# Substitutions in a minibinder against a tick synaptobrevin-like protein

The target is a putative synaptobrevin/VAMP-like protein from Ixodes ricinus.

Target sequence: MGPIEYVAVARGTVVLVSHQETGAHFDYLVEDVLRDIPTGAEFKTTRPRGGFTFHLLVGGDLVFVCATSPDASLHVAFQCLAQVKERFLLGSLPVRAQVAEQHELDRDFGSVAAEIMSRCNEGQSKES

Starting design: MRLSRTVRNGDYDISLAVWNNPDNPRQLIAAAEIRDADGRLQRYLEALLPKDPGETPEEQAERILDGLEAAAAAPSLEEMVAGFYAVVAEASR

This is the structural model for those sequences.
């Protein structure tokens, strides 16, 4: 039961890969959140939506997203996103991301996203 | 170097800061944090900004903070955030 419940990588408003622990409709919420994010700059930002805090790490055309409980640590969330970004950029996925359709990369990266999310959540449980 | 300011706007507490990026000496980091009256985080923004060779880092940080502080005076949360984005976009040019 860690604070991070959803992780995704998007191009603009197109979610390329996601992983979630519950059956909530996170993709729907994240598309709404992504609609208002300016492009072309590198920044971190947060937005409350649907009872979650969405954390966004914006880098070029890609956005690395997670959703957490409202009181989750910003540091933990953005450290998780930094790990997701690092792993996503290591291989050939950035080239494919330029043309991939919604959820096309789930098979290629979904388990990695899940692993990172679990490890970041595990660290929080032990601190408690 | 770290320069910071706080602003109260209605029920919001806004914290603004600019500091040197420890990972890249050619960059500053600017941040804005908005909390509501209950202390709950409403919005956070952090951006990497190139240093302007025509200013000291301290001069640039004061100018960025002036812009962020002006944006923090907006009449709504959404307008404050739009203003923060505008300041960051201008400084990123």
């Amino acid at each position: 039961m860690g604070p991070i419940e959803y992780v995704a990588v998007a191009r603009g408003t197109v979610v390329l890969v996601s992983h979630q622990e519950t059956g909530a409709h996170f993709d729907y919420l994240v598309e709404d959140v992504l609609r208002d994010i300016p492009t072309g700059a590198e920044f971190k930002t947060t937005r409350p939506r649907g009872g979650f805090t969405f954390h966004l790490l914006v880098g070029g055309d890609l956005v690395f997203v997670c959703a957490t409980s409202p009181d989750a640590s910003l540091h933990v969330a953005f450290q998780c996103l930094a790990q997701v970004k690092e792993r996503f950029l290591l291989g050939s996925l950035p080239v494919r991301a330029q043309v991939a359709e919604q959820h096309e990369l789930d098979r290629d990266f979904g388990s990695v996203a899940a692993e990172i999310m679990s490890r970041c959540n595990e660290g929080q449980s032990k601190e408690s | 170097m770290r320069l910071s300011r706080t602003v109260r706007n209605g029920d919001y507490d806004i914290s603004l800061a600019v500091w040197n990026n420890p990972d890249n000496p050619r960059q500053l980091i600017a941040a804005a944090e908005i909390r509501d009256a209950d202390g709950r985080l409403q919005r956070y923004l952090e951006a990497l900004l190139p240093k302007d060779p025509g200013e000291t880092p301290e001069e640039q940080a004061e100018r960025i903070l002036d812009g962020l502080e002006a944006a923090a005076a907006a009449p709504s949360l959404e307008e404050m955030v739009a203003g923060f984005y505008a300041v960051v976009a201008e400084a990123s040019r």

All structures and binding effects described here are model predictions, and experiments might show something different.

## 1. Leu41→Glu and Glu46→His

Computed binding goes down sharply with this pair. In the parent, binder Leu41 rests against target Leu74, while Glu46 forms a salt bridge and a backbone hydrogen bond with target Lys44. The candidate docks differently: Glu41 only grazes target Pro48, and His46 bonds to target Thr45 and Thr46. Replacing a hydrophobic contact with a charge may contribute, but neither substitution is isolated.

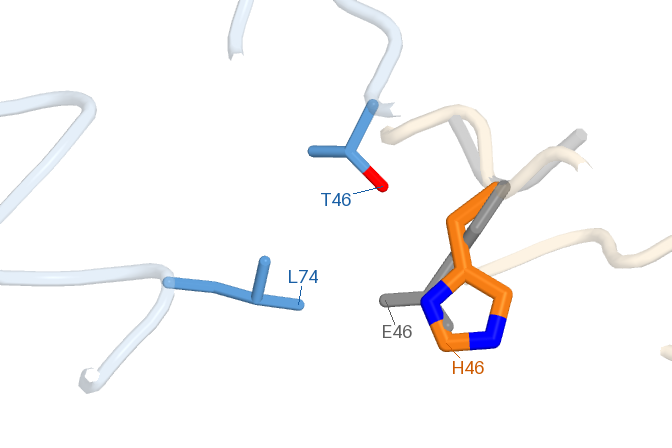
Glu46→His near target Thr46 and Leu74, with the old binder laid onto the new pose; the old side chain is gray, the new one orange and the target's residues blue. Here and below, any dashes link polar atoms that lie close in one sampled model; the text goes by what most predictions agree on, which may be fewer bonds.

## 2. Glu46→Ala and Leu48→Ile

The candidate is expected to be a much weaker binder. Both positions lie on the binder's fourth strand, where Glu46 pairs with target Lys44 and Leu48 brushes target Glu42. Alanine removes the charge and most of the side chain, but no reliable complex emerges, so the cause remains uncertain.

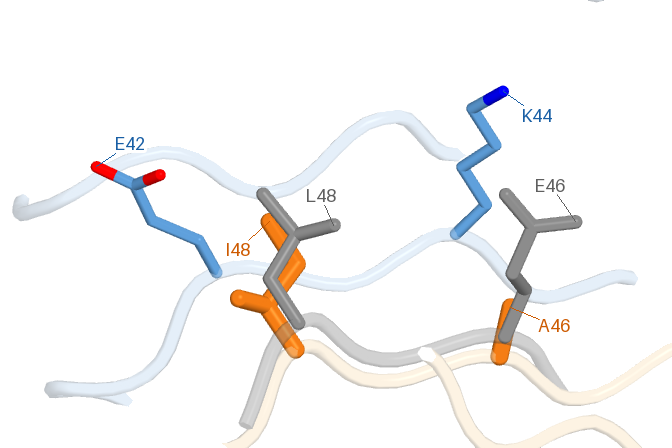
Glu46→Ala and Leu48→Ile near target Glu42 and Lys44, with the candidate laid onto the parent's pose.

## 3. Leu48→Phe

Computed binding is essentially unchanged. Where leucine hardly reaches target Glu42, phenylalanine forms a backbone hydrogen bond with it and lies against target Lys44. The position appears to have room for a ring, but the added contacts bring no advantage and the parent is retained.

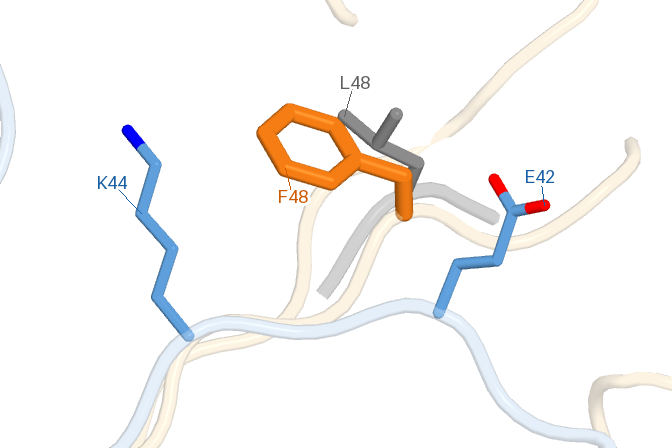
Leu48→Phe beside target Glu42 and Lys44.

## 4. Glu46→Asp and Tyr85→Arg

The result is a large predicted loss. Aspartate shortens the side chain that reaches target Lys44. On the binder's second helix, arginine replaces a tyrosine that covers target Pro38 and Phe43 and hydrogen-bonds to target Thr45. A flexible, charged chain may suit that nonpolar patch poorly, although the model finds no dependable pose and either substitution could be responsible.

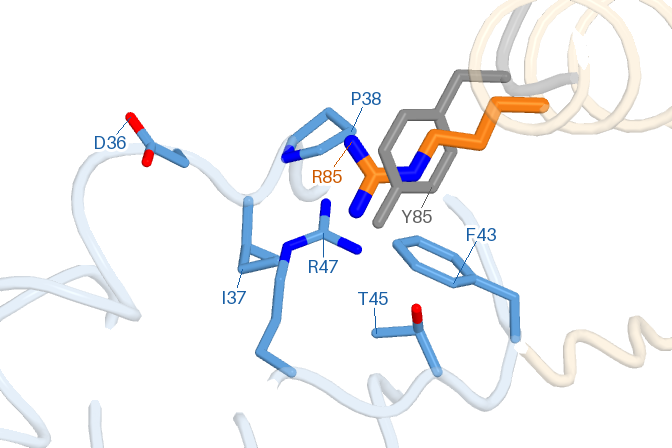
Tyr85→Arg with target residues including Pro38, Phe43 and Thr45.

## 5. Arg43→Leu and Val81→Asn

This candidate outperforms the parent in silico by a wide margin and replaces it. Binder Arg43, on the fourth strand, sits against target Arg47, bringing like charges together. Leu43 is neutral and only skims target Thr45, Thr46 and Arg47. On the second helix, Val81 has no consistent target contact, whereas Asn81 just reaches target Arg47.

Binder Tyr85 also switches its hydrogen bond from target Thr45 to Arg47, and binder Tyr44 loses some contact with target Thr46. Relief of charge repulsion is a plausible explanation for the gain, though the substitutions are not tested separately.

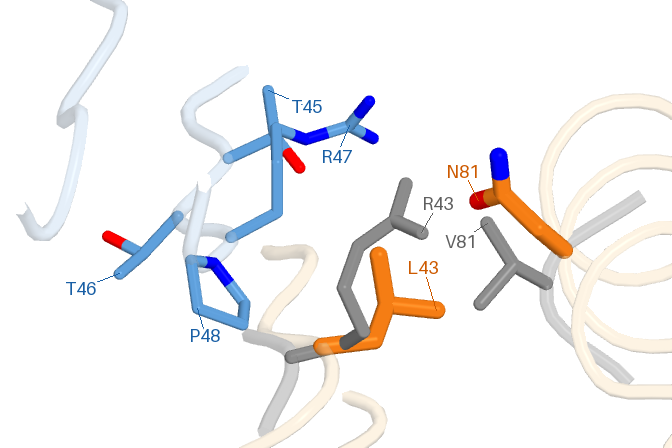
Arg43→Leu and Val81→Asn near target Thr45, Thr46, Arg47 and Pro48.

## 6. Leu45→Val

The candidate performs about as well as the parent in silico and is not adopted. Binder Leu45 leans on target Phe43, while the shorter valine makes only glancing contact with target Phe43, Lys44 and Thr45. Binder Leu43 settles against target Arg47, which may offset the reduced packing.

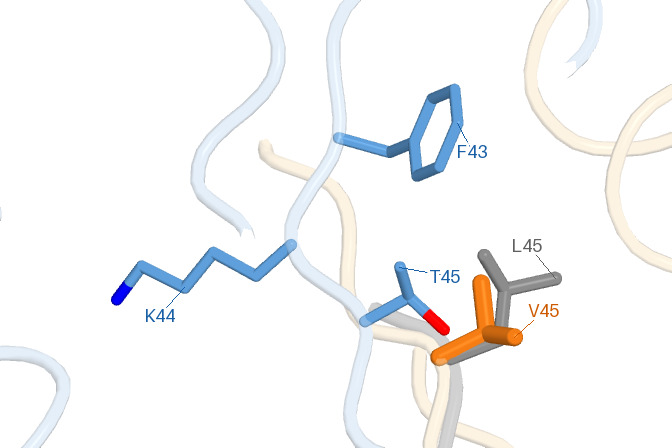
Leu45→Val facing target Phe43, Lys44 and Thr45.

## 7. Tyr44→Trp

Computed binding goes up, and this candidate becomes the parent. Binder Tyr44 hydrogen-bonds through its backbone to target Thr45 and Thr46 and touches target Leu74. Tryptophan keeps these interactions and spreads across target Lys44, Thr45, Thr46 and Phe78, bridging the target's strand and its helical surface.

Elsewhere on the binder, Ala47 meets target Phe43, Leu48 forms a backbone bond with target Glu42, and Tyr85 reaches target Asp36. Broader packing and longer strand pairing may together explain the gain. It comes despite the loss of binder Glu46's salt bridge to target Lys44 and Tyr85's hydrogen bond to target Arg47, so neither seems essential.

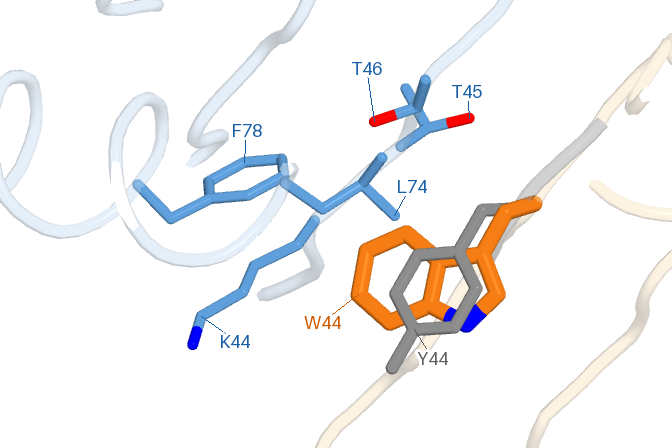
Tyr44→Trp among target Lys44, Thr45, Thr46, Leu74 and Phe78.

## 8. Tyr85→His

This single substitution brings a large predicted loss. Binder Tyr85 spans target Asp36, Ile37, Pro38 and Phe43, but histidine retains only Pro38 and Phe43. Further along the helix, binder Val88 leaves target Phe43 and Ala89 leaves target Pro38. The smaller, more polar ring probably seats the helix less well, and the return of binder Glu46's salt bridge does not compensate.

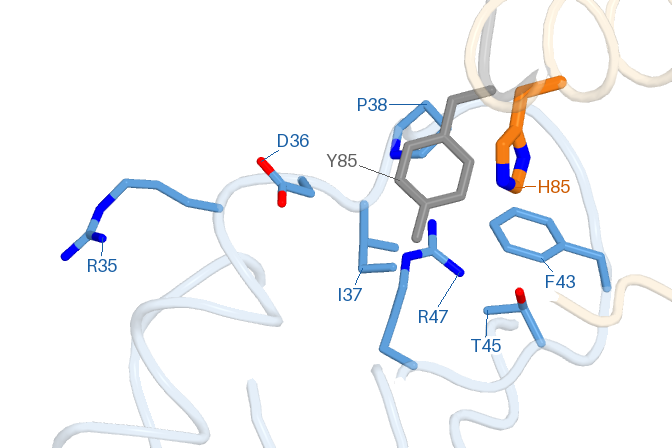
Tyr85→His with target residues including Asp36, Ile37, Pro38 and Phe43.

## 9. Leu3→Lys and Tyr85→His

Computed binding falls steeply. Position 3, on the binder's first strand, has no sustained target contact as either residue. His85 gains a hydrogen bond to target Arg47 but gives up target Asp36 and Ile37, and binder Val88 and Ala89 again lose their packing. Histidine alone is enough to produce a loss of this kind.

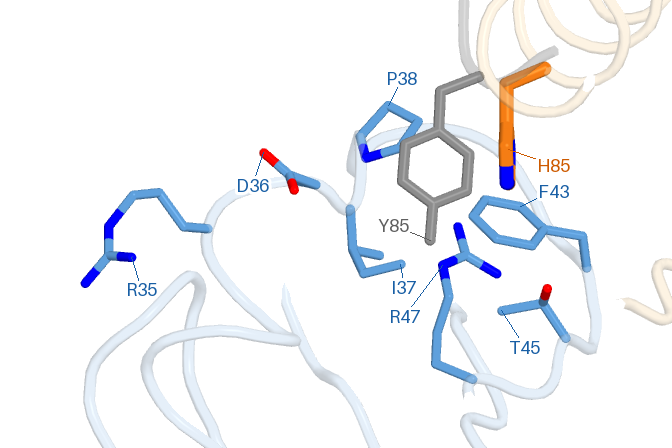
Tyr85→His near target Asp36, Ile37, Pro38, Phe43 and Arg47.

## 10. Leu3→Lys and Asn20→Asp

The prediction shows little change, and the parent stays. These positions, on the binder's first and second strands, do not engage the target before or after substitution. Tolerance of the new charges fits their lack of an interface role, and supports His85 as the cause of the preceding loss.

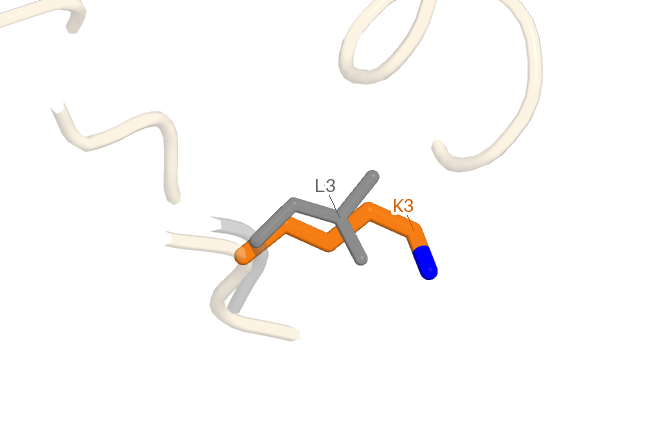
Leu3→Lys, with no target residue close enough to be drawn.

## 11. Asn20→Asp and Tyr85→His

The candidate underperforms badly in silico. Binder Asp20, like the asparagine it replaces, stays clear of the target. His85 hydrogen-bonds to target Arg47 but no longer covers Asp36 and Ile37, while binder Val88 and Ala89 release target Phe43 and Pro38. A polar bond apparently cannot stand in for this packing.

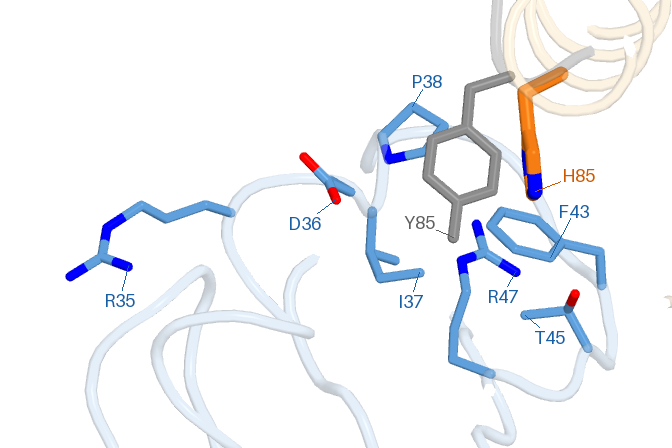
Tyr85→His alongside target Asp36, Ile37, Pro38, Phe43 and Arg47.

## 12. Leu48→Pro and Asp52→Ser

This pair is expected to give a weaker binder. The backbone hydrogen bond from binder Leu48 to target Glu42 dwindles to a slight touch. Binder Tyr85 also loses target Asp36 and Ile37, and Val88 loses target Phe43. Proline lacks an amide hydrogen and fits strands poorly, making it the likelier cause. Loop position 52 makes no steady contact as either residue, though its effect is not isolated.

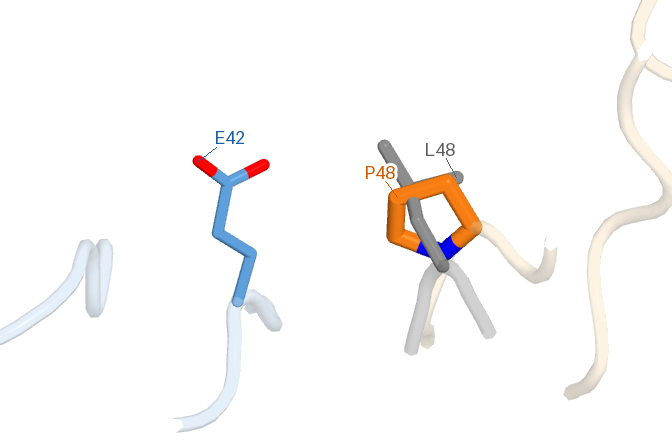
Leu48→Pro next to target Glu42.

## 13. Trp19→Arg and Tyr85→His

A large predicted loss follows. Neither Trp19 nor Arg19, on the binder's second strand, holds any target contact. His85 shows the same reduced coverage and bond to target Arg47, and now binder Ser92 leaves target Ala41 as Val88 and Ala89 lose their contacts. The outcome matches histidine alone, so it reveals little about arginine.

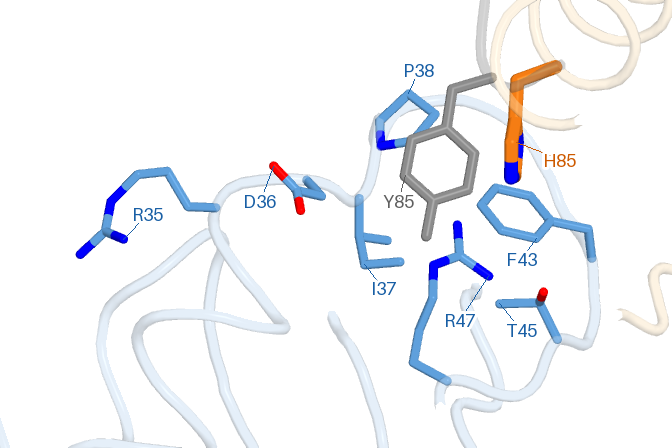
Tyr85→His with target Pro38, Phe43, Arg47 and neighboring residues.

## 14. Ser15→Glu

Computed binding holds level, and the substitution is not carried forward. Position 15 lies on the binder's second strand and has no lasting target contact as serine or glutamate, so the added charge presumably finds nothing to pair with.

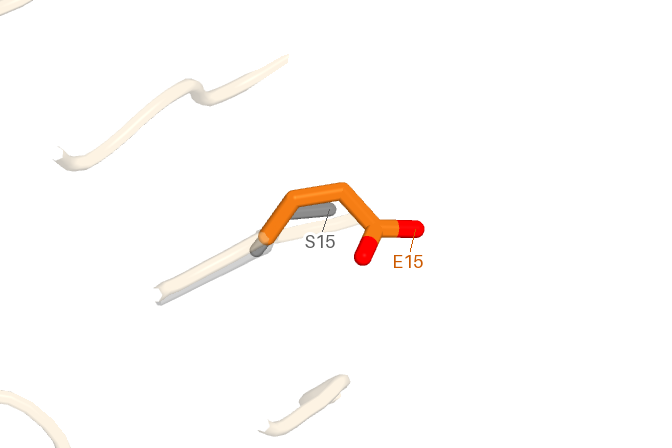
Ser15→Glu, with no target residue near enough to appear.

## 15. Ala70→Arg and Tyr85→His

The candidate is expected to bind far more weakly. Position 70, on the binder's first helix, remains off the interface. Binder His85 and Asn81 both hydrogen-bond to target Arg47, yet the contacts with target Asp36 and Ile37 disappear, as does the packing of binder Val88, Ala89 and Ser92. Poorer seating of the second helix again seems to outweigh new polar bonds.

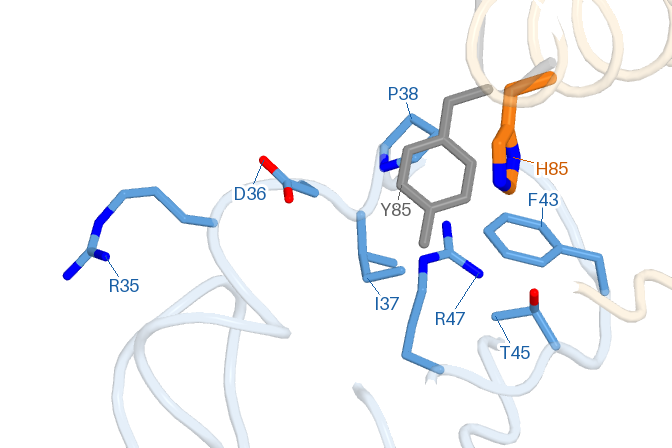
Tyr85→His amid target Asp36, Ile37, Pro38, Phe43 and Arg47.

## 16. Trp44→Asn and Glu46→His

In silico, the candidate roughly matches the parent, which is retained. Binder Asn44 gives up tryptophan's packing on target Lys44, Thr45, Thr46 and Phe78, but keeps the backbone bonds and the contact with target Leu74. His46 preserves the backbone bond to target Lys44 and also rests against it.

Binder Leu45, Leu48 and Asn81 gain packing on target Thr45, Glu42 and Arg47, respectively, which may compensate. In this combination, neither a large ring at position 44 nor an acid at 46 is required, suggesting that backbone pairing carries much of the strand's contribution.

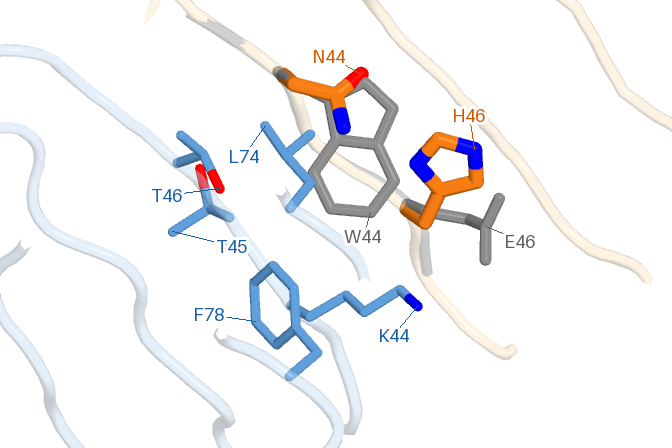
Trp44→Asn and Glu46→His facing target Lys44, Thr45, Thr46, Leu74 and Phe78.

## 17. Ile29→Val

There is no appreciable predicted change, and the parent stands. Position 29, on the binder's third strand, has no regular target contact in either form. Binder Val88 loses its packing on target Phe43, so that contact alone appears dispensable.

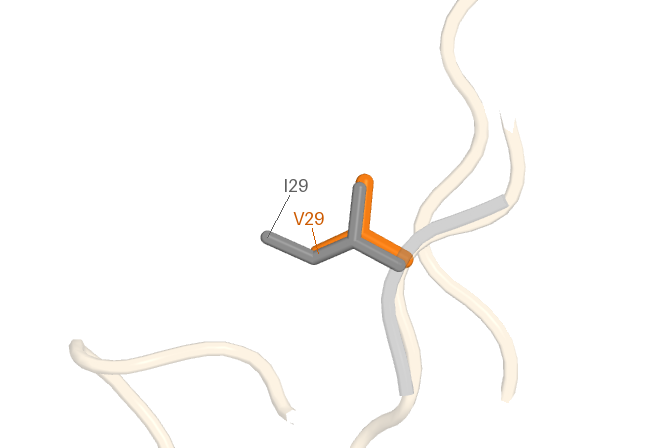
Ile29→Val, with no target residue within drawing range.

## Final design and target preferences

The best design is candidate 7, which carries Arg43→Leu, Tyr44→Trp and Val81→Asn. It has a confidently modelled interface and is expected to be a much stronger binder than the starting design.

Final sequence: MRLSRTVRNGDYDISLAVWNNPDNPRQLIAAAEIRDADGRLQLWLEALLPKDPGETPEEQAERILDGLEAAAAAPSLEEMNAGFYAVVAEASR

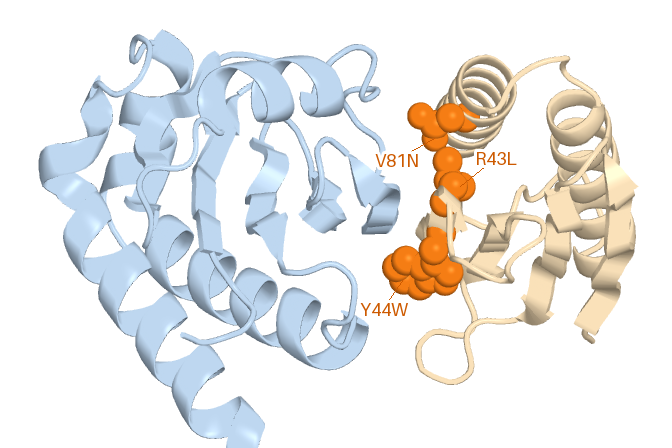
The final complex, with the target pale blue, the binder pale orange and side chains that differ from the start as orange spheres.

The predictions favor a binder strand whose positions 44, 46 and 48 pair through their backbones with target Glu42 to Thr46. Tryptophan outperforms tyrosine at binder position 44, reaching target Leu74 and Phe78, although asparagine is tolerated together with His46. Position 45 accepts leucine or valine, and position 48 leucine or phenylalanine, while proline there is best avoided. Binder Leu41 supplies a hydrophobic contact with target Leu74.

Near target Arg47, the predictions favor neutral Leu43 with Asn81 over the original arginine and valine, and binder Glu78 provides a complementary salt bridge. Placing a positive charge there appears unhelpful.

The clearest predicted preference is for tyrosine at binder position 85, covering target Asp36, Ile37, Pro38 and Phe43, supported by Val88, Ala89 and Ser92 along the helix. Histidine at 85 sharply lowers computed binding in every candidate that carries it, even when it adds a hydrogen bond, and the substitutions away from the interface offer no predicted gain.